The target is competence protein ComEA from an Oceanospirillaceae bacterium, and the starting design is a nanobody of 126 residues. Every structure and binding effect here is computed, and nothing has been measured.

Target: MKFIPFISALCLSLMLSWSPLSFGAGESINLNTANAQEIAEALSGVGPVKALAIIALRDELGGFTDINQLLKVKGIGVSTIQRIGEQIVLE

Starting design: QVQLQESGGGLVQAGGSLRLSCAASGSIPRINIMGWYRQAPGKEREFVAGITRGTTTVYADSVKGRFTISRDNAKNTVYLQMNSLKPEDTAVYYCAVINLLITPETFDIEIEYTYWGQGTQVTVSS

Residues are numbered sequentially along each chain, with no antibody numbering scheme. The nanobody sits across a mostly helical face of the target. Its CDR2 loop and nearby framework cover the target's A36, Q37, P48, L52 and I55, while CDR1 reaches L52 and the acidic E60. CDR3 stretches from the target's V49 and A53 to L57 and L61, and forms hydrogen bonds with K72 and K74. Each round mutates the current lead, the best design so far.

Round 1 makes T106L and E110Q in CDR3. The way I see it, the pair is a loss for predicted binding. The binder's T106 had a backbone hydrogen bond to the target's K72, and its E110 lay against K74. The variant cannot be placed reliably, so its contacts are unknown. Removing a negative charge beside a lysine could hurt, but either mutation may be responsible.

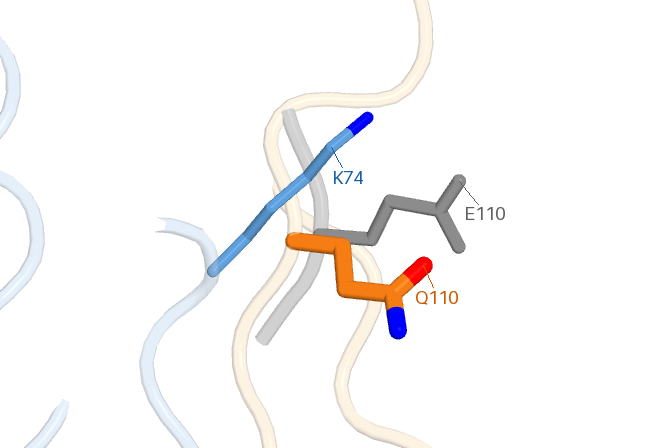
E110Q near the target's K74, with the old side chain gray, the new one orange and the target's residues blue. Here and below, any dashes link polar atoms that lie close in one sampled model; the text follows the consensus of the predictions, so the two can differ.

Round 2 tries I51V in CDR2. In silico, its affinity is on par with the current lead's. Isoleucine and valine both only graze the target's L52, so trimming a carbon here seems to matter little. The starting design stays.

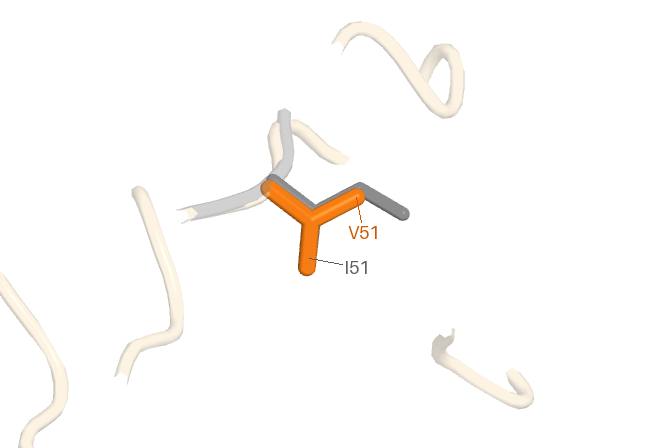
I51V, with no target residue close enough to draw.

Round 3 combines T57L in CDR2 with I98L and F107W in CDR3. This variant probably binds worse, by prediction. The binder's T57 skimmed the target's A36 and Q37, its I98 rested on V49, and its F107 lay against E60 and L61. Tryptophan may be too bulky for that last spot, but with no trustworthy pose and three changes, that is a guess.

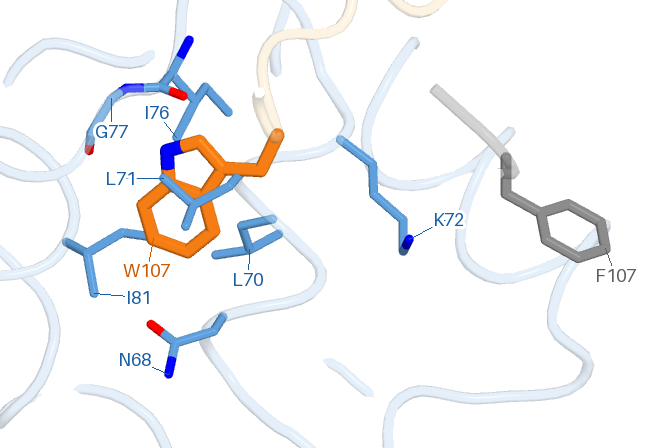
F107W laid onto the earlier design's pose, with the target's N68, L70, L71, K72, I76, G77 and I81.

Round 4 brings I33M in CDR1 and I102E and F107Q in CDR3. The variant is modelled to engage the target about as strongly as the current lead, in a shifted pose. Methionine keeps the target's L52 and adds V49. The binder's E102 leaves the target's E60 for K72 and K74, a natural neighborhood for an acid, and forms a backbone hydrogen bond with K72.

Meanwhile, the binder's Q107 finds no lasting partner, its T106 loses the bond to K72, and its K64 loses a salt bridge to the target's E41. Gains and losses appear to cancel, and the lead is unchanged.

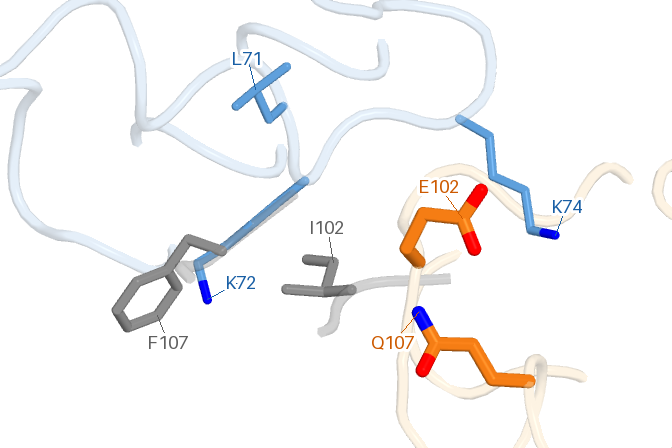
I102E and F107Q by the target's L71, K72 and K74, with the old binder laid onto the new pose.

Round 5 makes I31V, I33T, Y59T and I102L, across all three CDRs. Taken as a whole, the variant may well bind less tightly, the prediction says. The binder's I31 and I102 flanked the target's E60, its I33 covered L52, and its Y59 made a backbone hydrogen bond to Q37. No dependable pose emerges. A polar threonine at 33 could be a poor cover for leucine, though nothing isolates it.

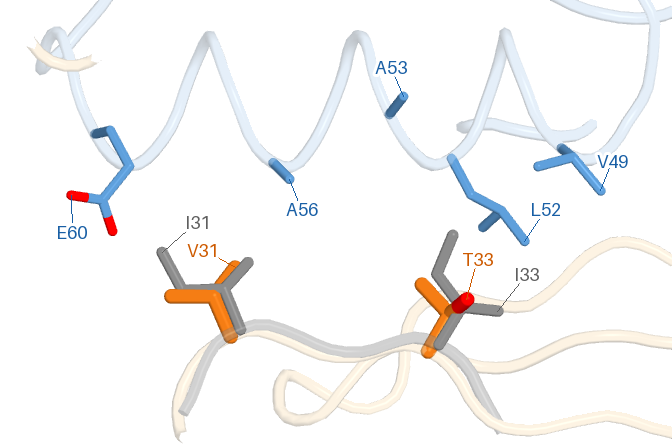
I33T and I31V laid onto the earlier design's pose, with the target's V49, L52, A53, A56 and E60.

Round 6 tests Y59S in CDR2. I read it as a non-event for predicted binding. The hydrogen bond to the target's Q37 survives, and the binder's F47 picks up V49. A bond made through the backbone plausibly has no need of the aromatic ring.

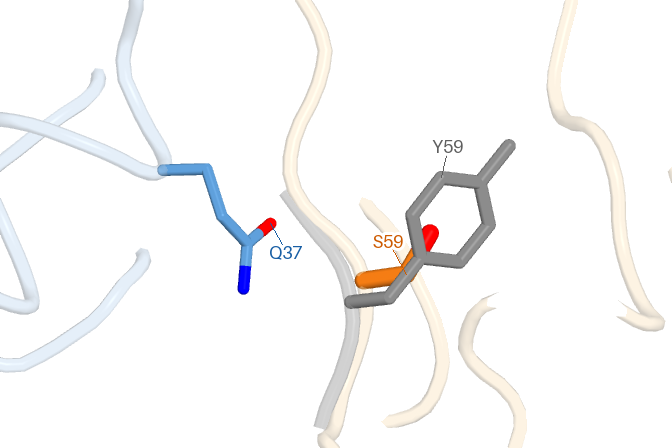
Y59S beside the target's Q37.

Round 7 combines R30K, Y59T and F107L. Computed affinity is level with the current lead's. The binder's R30 had a salt bridge to the target's E60, which the shorter lysine fails to keep. Threonine at 59 preserves the bond to Q37, and leucine at 107 holds L61 while letting go of E60. Those E60 contacts look dispensable in this combination, but the starting design remains the lead.

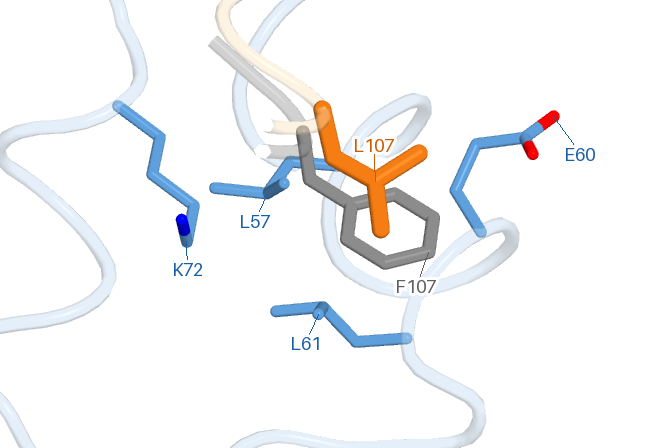
F107L with the target's L57, E60, L61 and K72.

Round 8 makes I33L, T56K and E110G. The variant is expected to bind about equally well. Leucine at 33 still covers the target's L52. Lysine at 56 keeps I55 but loses A36, and brings its charge close to the target's positive R58. Glycine at 110 retains only a trace of the K74 contact. None of this is carried forward.

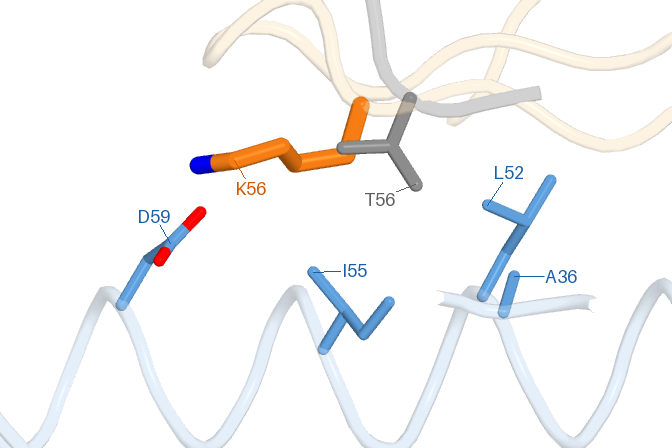
T56K with the target's A36, L52, I55 and D59.

Round 9 tries T56G in CDR2. The variant is predicted to engage the target far more strongly, and it becomes the current lead. Threonine pressed against the target's A36 and I55, whereas glycine merely brushes those and L52. Its neighbors gain instead: the binder's T52 reaches I55, and its T57 forms a backbone-to-backbone hydrogen bond with Q37. My inference is that the branched threonine constrained the loop, and that glycine lets it settle into a better shape.

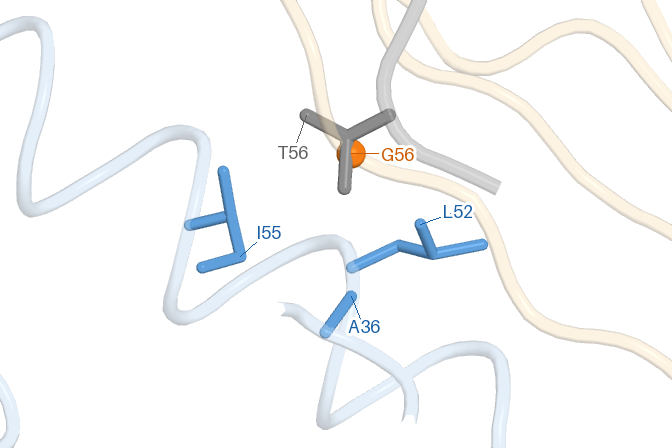
T56G with the target's A36, L52 and I55.

Round 10 pairs G50I in CDR2 with D108V in CDR3. This variant may well bind less tightly than the current lead, as modelled. Glycine hardly met the target's L52, but isoleucine contacts P48, V49 and L52. Valine at 108 meets K74, where aspartate only grazed K72. Yet the contacts gained in round 9 vanish, along with that between the binder's I31 and the target's E60. The added bulk may push CDR2 out of position.

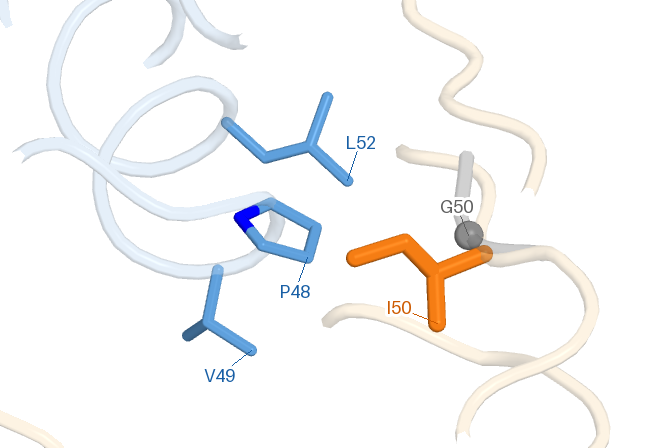
G50I with the target's P48, V49 and L52.

Round 11 makes I28L, T52D, F107L and D108I. To my eye this is a gain for predicted binding, and all four join the lead. Position 28 stays off the target, and 108 still only skims its K72. Aspartate at 52 keeps the target's L52 but drops I55, leucine at 107 keeps L61 but drops E60, and the binder's T57 loses its hydrogen bond. The contacts don't explain the improvement, and no single mutation can claim it.

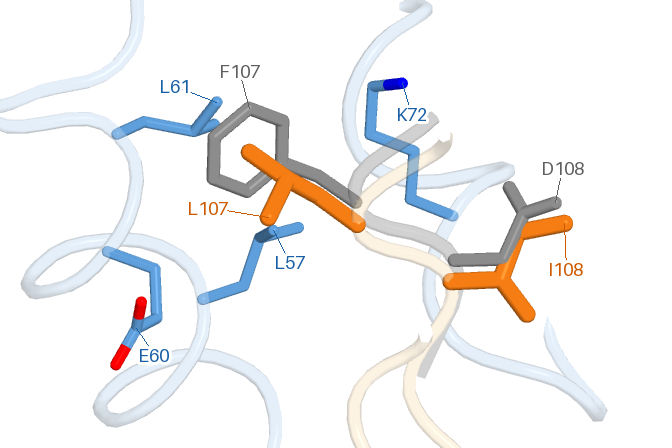
F107L and D108I with the target's L57, E60, L61 and K72.

Round 12 combines V58L in CDR2 with L107I and I111D in CDR3. In silico, affinity falls far below the current lead's. Leucine at 58 gains the target's A40 but gives up L52, which the binder's D52 also loses. Isoleucine at 107 slips off L61, and aspartate at 111 abandons V49, a greasy partner ill suited to a charge. Each mutation gives up a hydrophobic contact, so all are suspects.

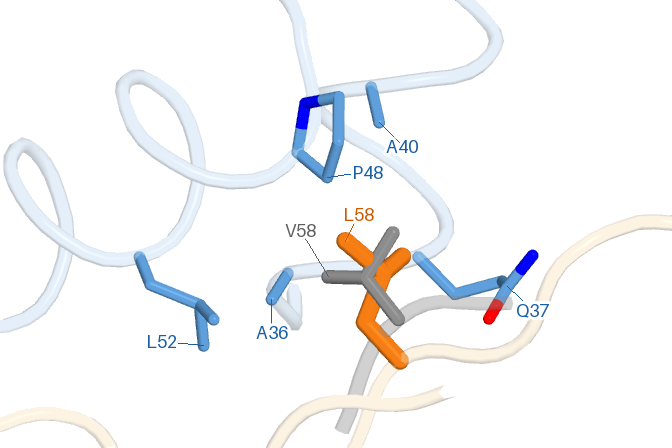
V58L with the target's A36, Q37, A40, P48 and L52.

Round 13 tests L100V in CDR3. The variant probably binds worse, according to the prediction. Leucine rested on the target's A53, while valine makes no consistent contact. Alanine offers only a methyl group, so the binder likely has to supply the reach.

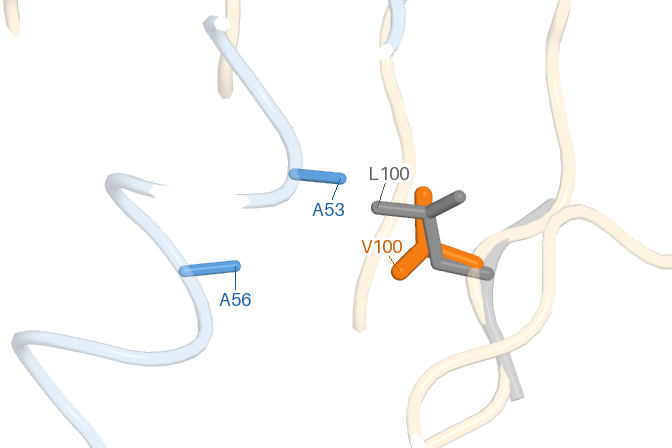
L100V with the target's A53 and A56.

Round 14 makes G54K and G56N in CDR2. The variant is computed to engage the target more strongly, and it takes over as the lead. Position 54 had no regular partner, but lysine now forms a salt bridge with the target's D59. Asparagine at 56 lightly touches A36, L52 and I55, and like glycine it tolerates unusual backbone angles, which may preserve the loop's shape. The salt bridge is the tempting explanation, though the two mutations are not separated.

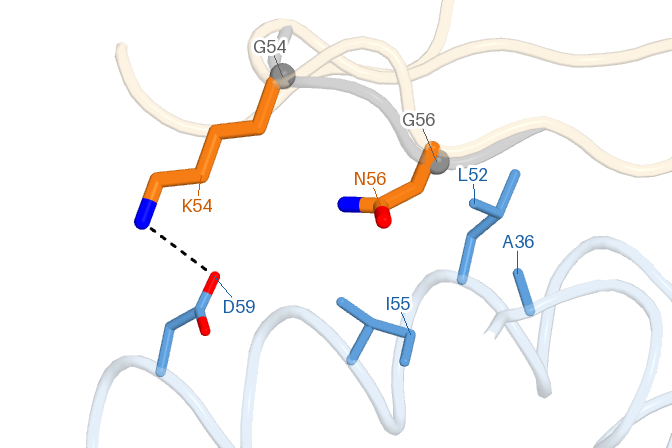
G56N and G54K with the target's A36, L52, I55 and D59.

Round 15 tries D52V in CDR2. Taken alone, it may well loosen predicted binding. In the current lead, the aspartate only skims the target's L52 and I55, and valine sits firmly on both. But the binder's K54 loses its bridge to D59, while its R53 takes up bridges to D59 and E60. The interface looks richer and fares worse, perhaps because the aspartate helps hold the loop in a favorable arrangement.

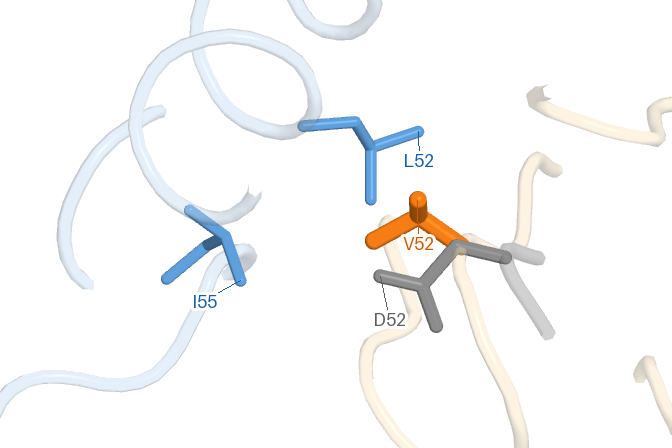
D52V with the target's L52 and I55.

Round 16 tests T57D in CDR2. As I see it, this leaves predicted binding about where it was. Both residues just brush the target's A36 and Q37, and the binder's N56 closes in on I55. Position 57 seems peripheral enough to accept a charge, and the lead keeps its threonine.

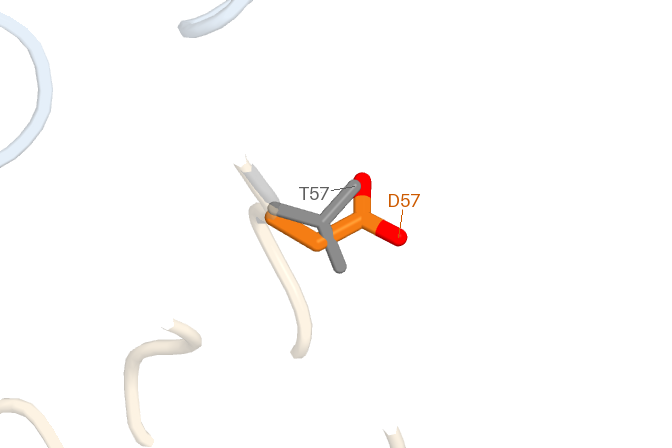
T57D, with no target residue near enough to be drawn.

Round 17 pairs D52V with L107Q. Modelled affinity declines relative to the current lead. Valine again meets the target's L52 and I55, and the binder's R53 again displaces its K54 at the target's D59. Glutamine at 107 grazes the target's L57, L61 and K72, as leucine does in this lead. Since D52V fares worse by itself, it could account for the drop.

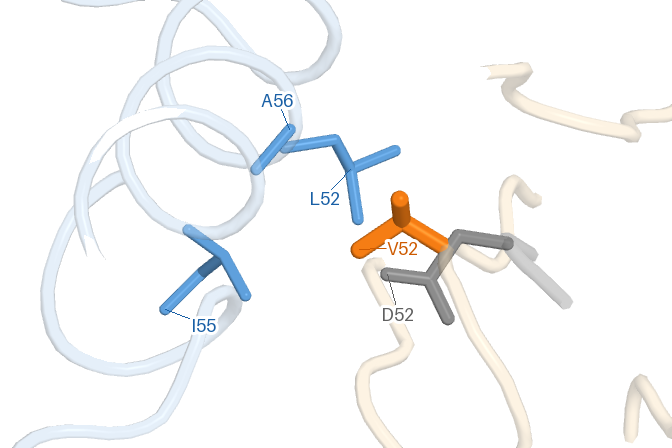
D52V with the target's L52, I55 and A56.

Round 18 makes P29A, G50K and Y113K, one in each CDR. This variant is expected to bind better, and it becomes the current lead. Positions 29 and 113 have no stable target contact before or after. Lysine at 50 trades glycine's faint touch on the target's L52 for contact with V49, while the binder's K64 comes off Q37. A flexible lysine might fit where branched isoleucine was awkward, though neither is tested alone.

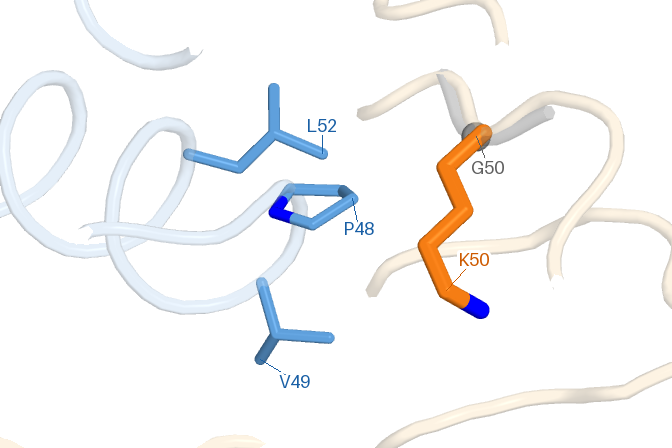
G50K with the target's P48, V49 and L52.

Round 19 combines K50G, T55R and N99Q. The variant is predicted to engage the target about as strongly as the current lead, which stays. Glycine gives up the target's V49 and skims L52 again, and the binder's K64 regains Q37. Positions 55 and 99 remain clear of the target. Unless they compensate indirectly, this suggests that K50 by itself does not explain the previous gain.

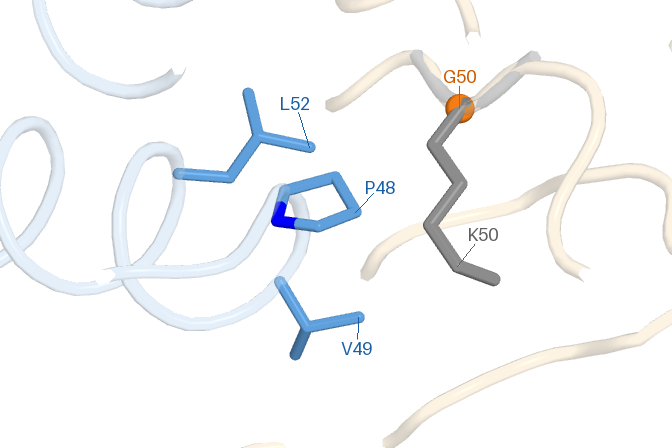
K50G with the target's P48, V49 and L52.

The best design overall comes from round 18, with a confidently modelled interface and far better predicted binding than the start. It carries I28L, P29A, G50K, T52D, G54K, G56N, F107L, D108I and Y113K.

Final design: QVQLQESGGGLVQAGGSLRLSCAASGSLARINIMGWYRQAPGKEREFVAKIDRKTNTVYADSVKGRFTISRDNAKNTVYLQMNSLKPEDTAVYYCAVINLLITPETLIIEIEKTYWGQGTQVTVSS

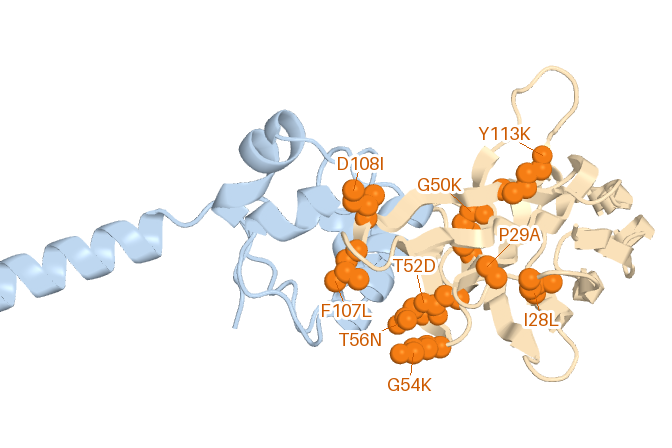
The whole final complex, with the target pale blue, the binder pale orange and side chains that differ from the start as orange spheres.

What the predictions favor against this target is hydrophobic cover for its P48, V49, L52 and A53, supplied by the binder's F47, I111, I33, V58 and L100. Fit appears to matter more than greasiness: position 100 prefers leucine's reach to valine, and the variant that disturbs 58, 107 and 111 together fares far worse. Backbone hydrogen bonds tie the binder's 59 to the target's Q37, and its 106 and 109 to the K72 and K74 region. The side chain at 59 can vary.

In CDR2, the predictions favor glycine or asparagine over threonine at 56, and aspartate over valine at 52. Around the edge, the best design matches charges, with the binder's K54, R30, K64 and E110 facing the target's D59, E60, E41 and K74, although R30 and E110 can each be replaced in some combinations. The changes to avoid are shortening L100, putting valine at 52 and, more tentatively, placing a charge at 111 or branched bulk at 50, even when the result appears to touch more of the target.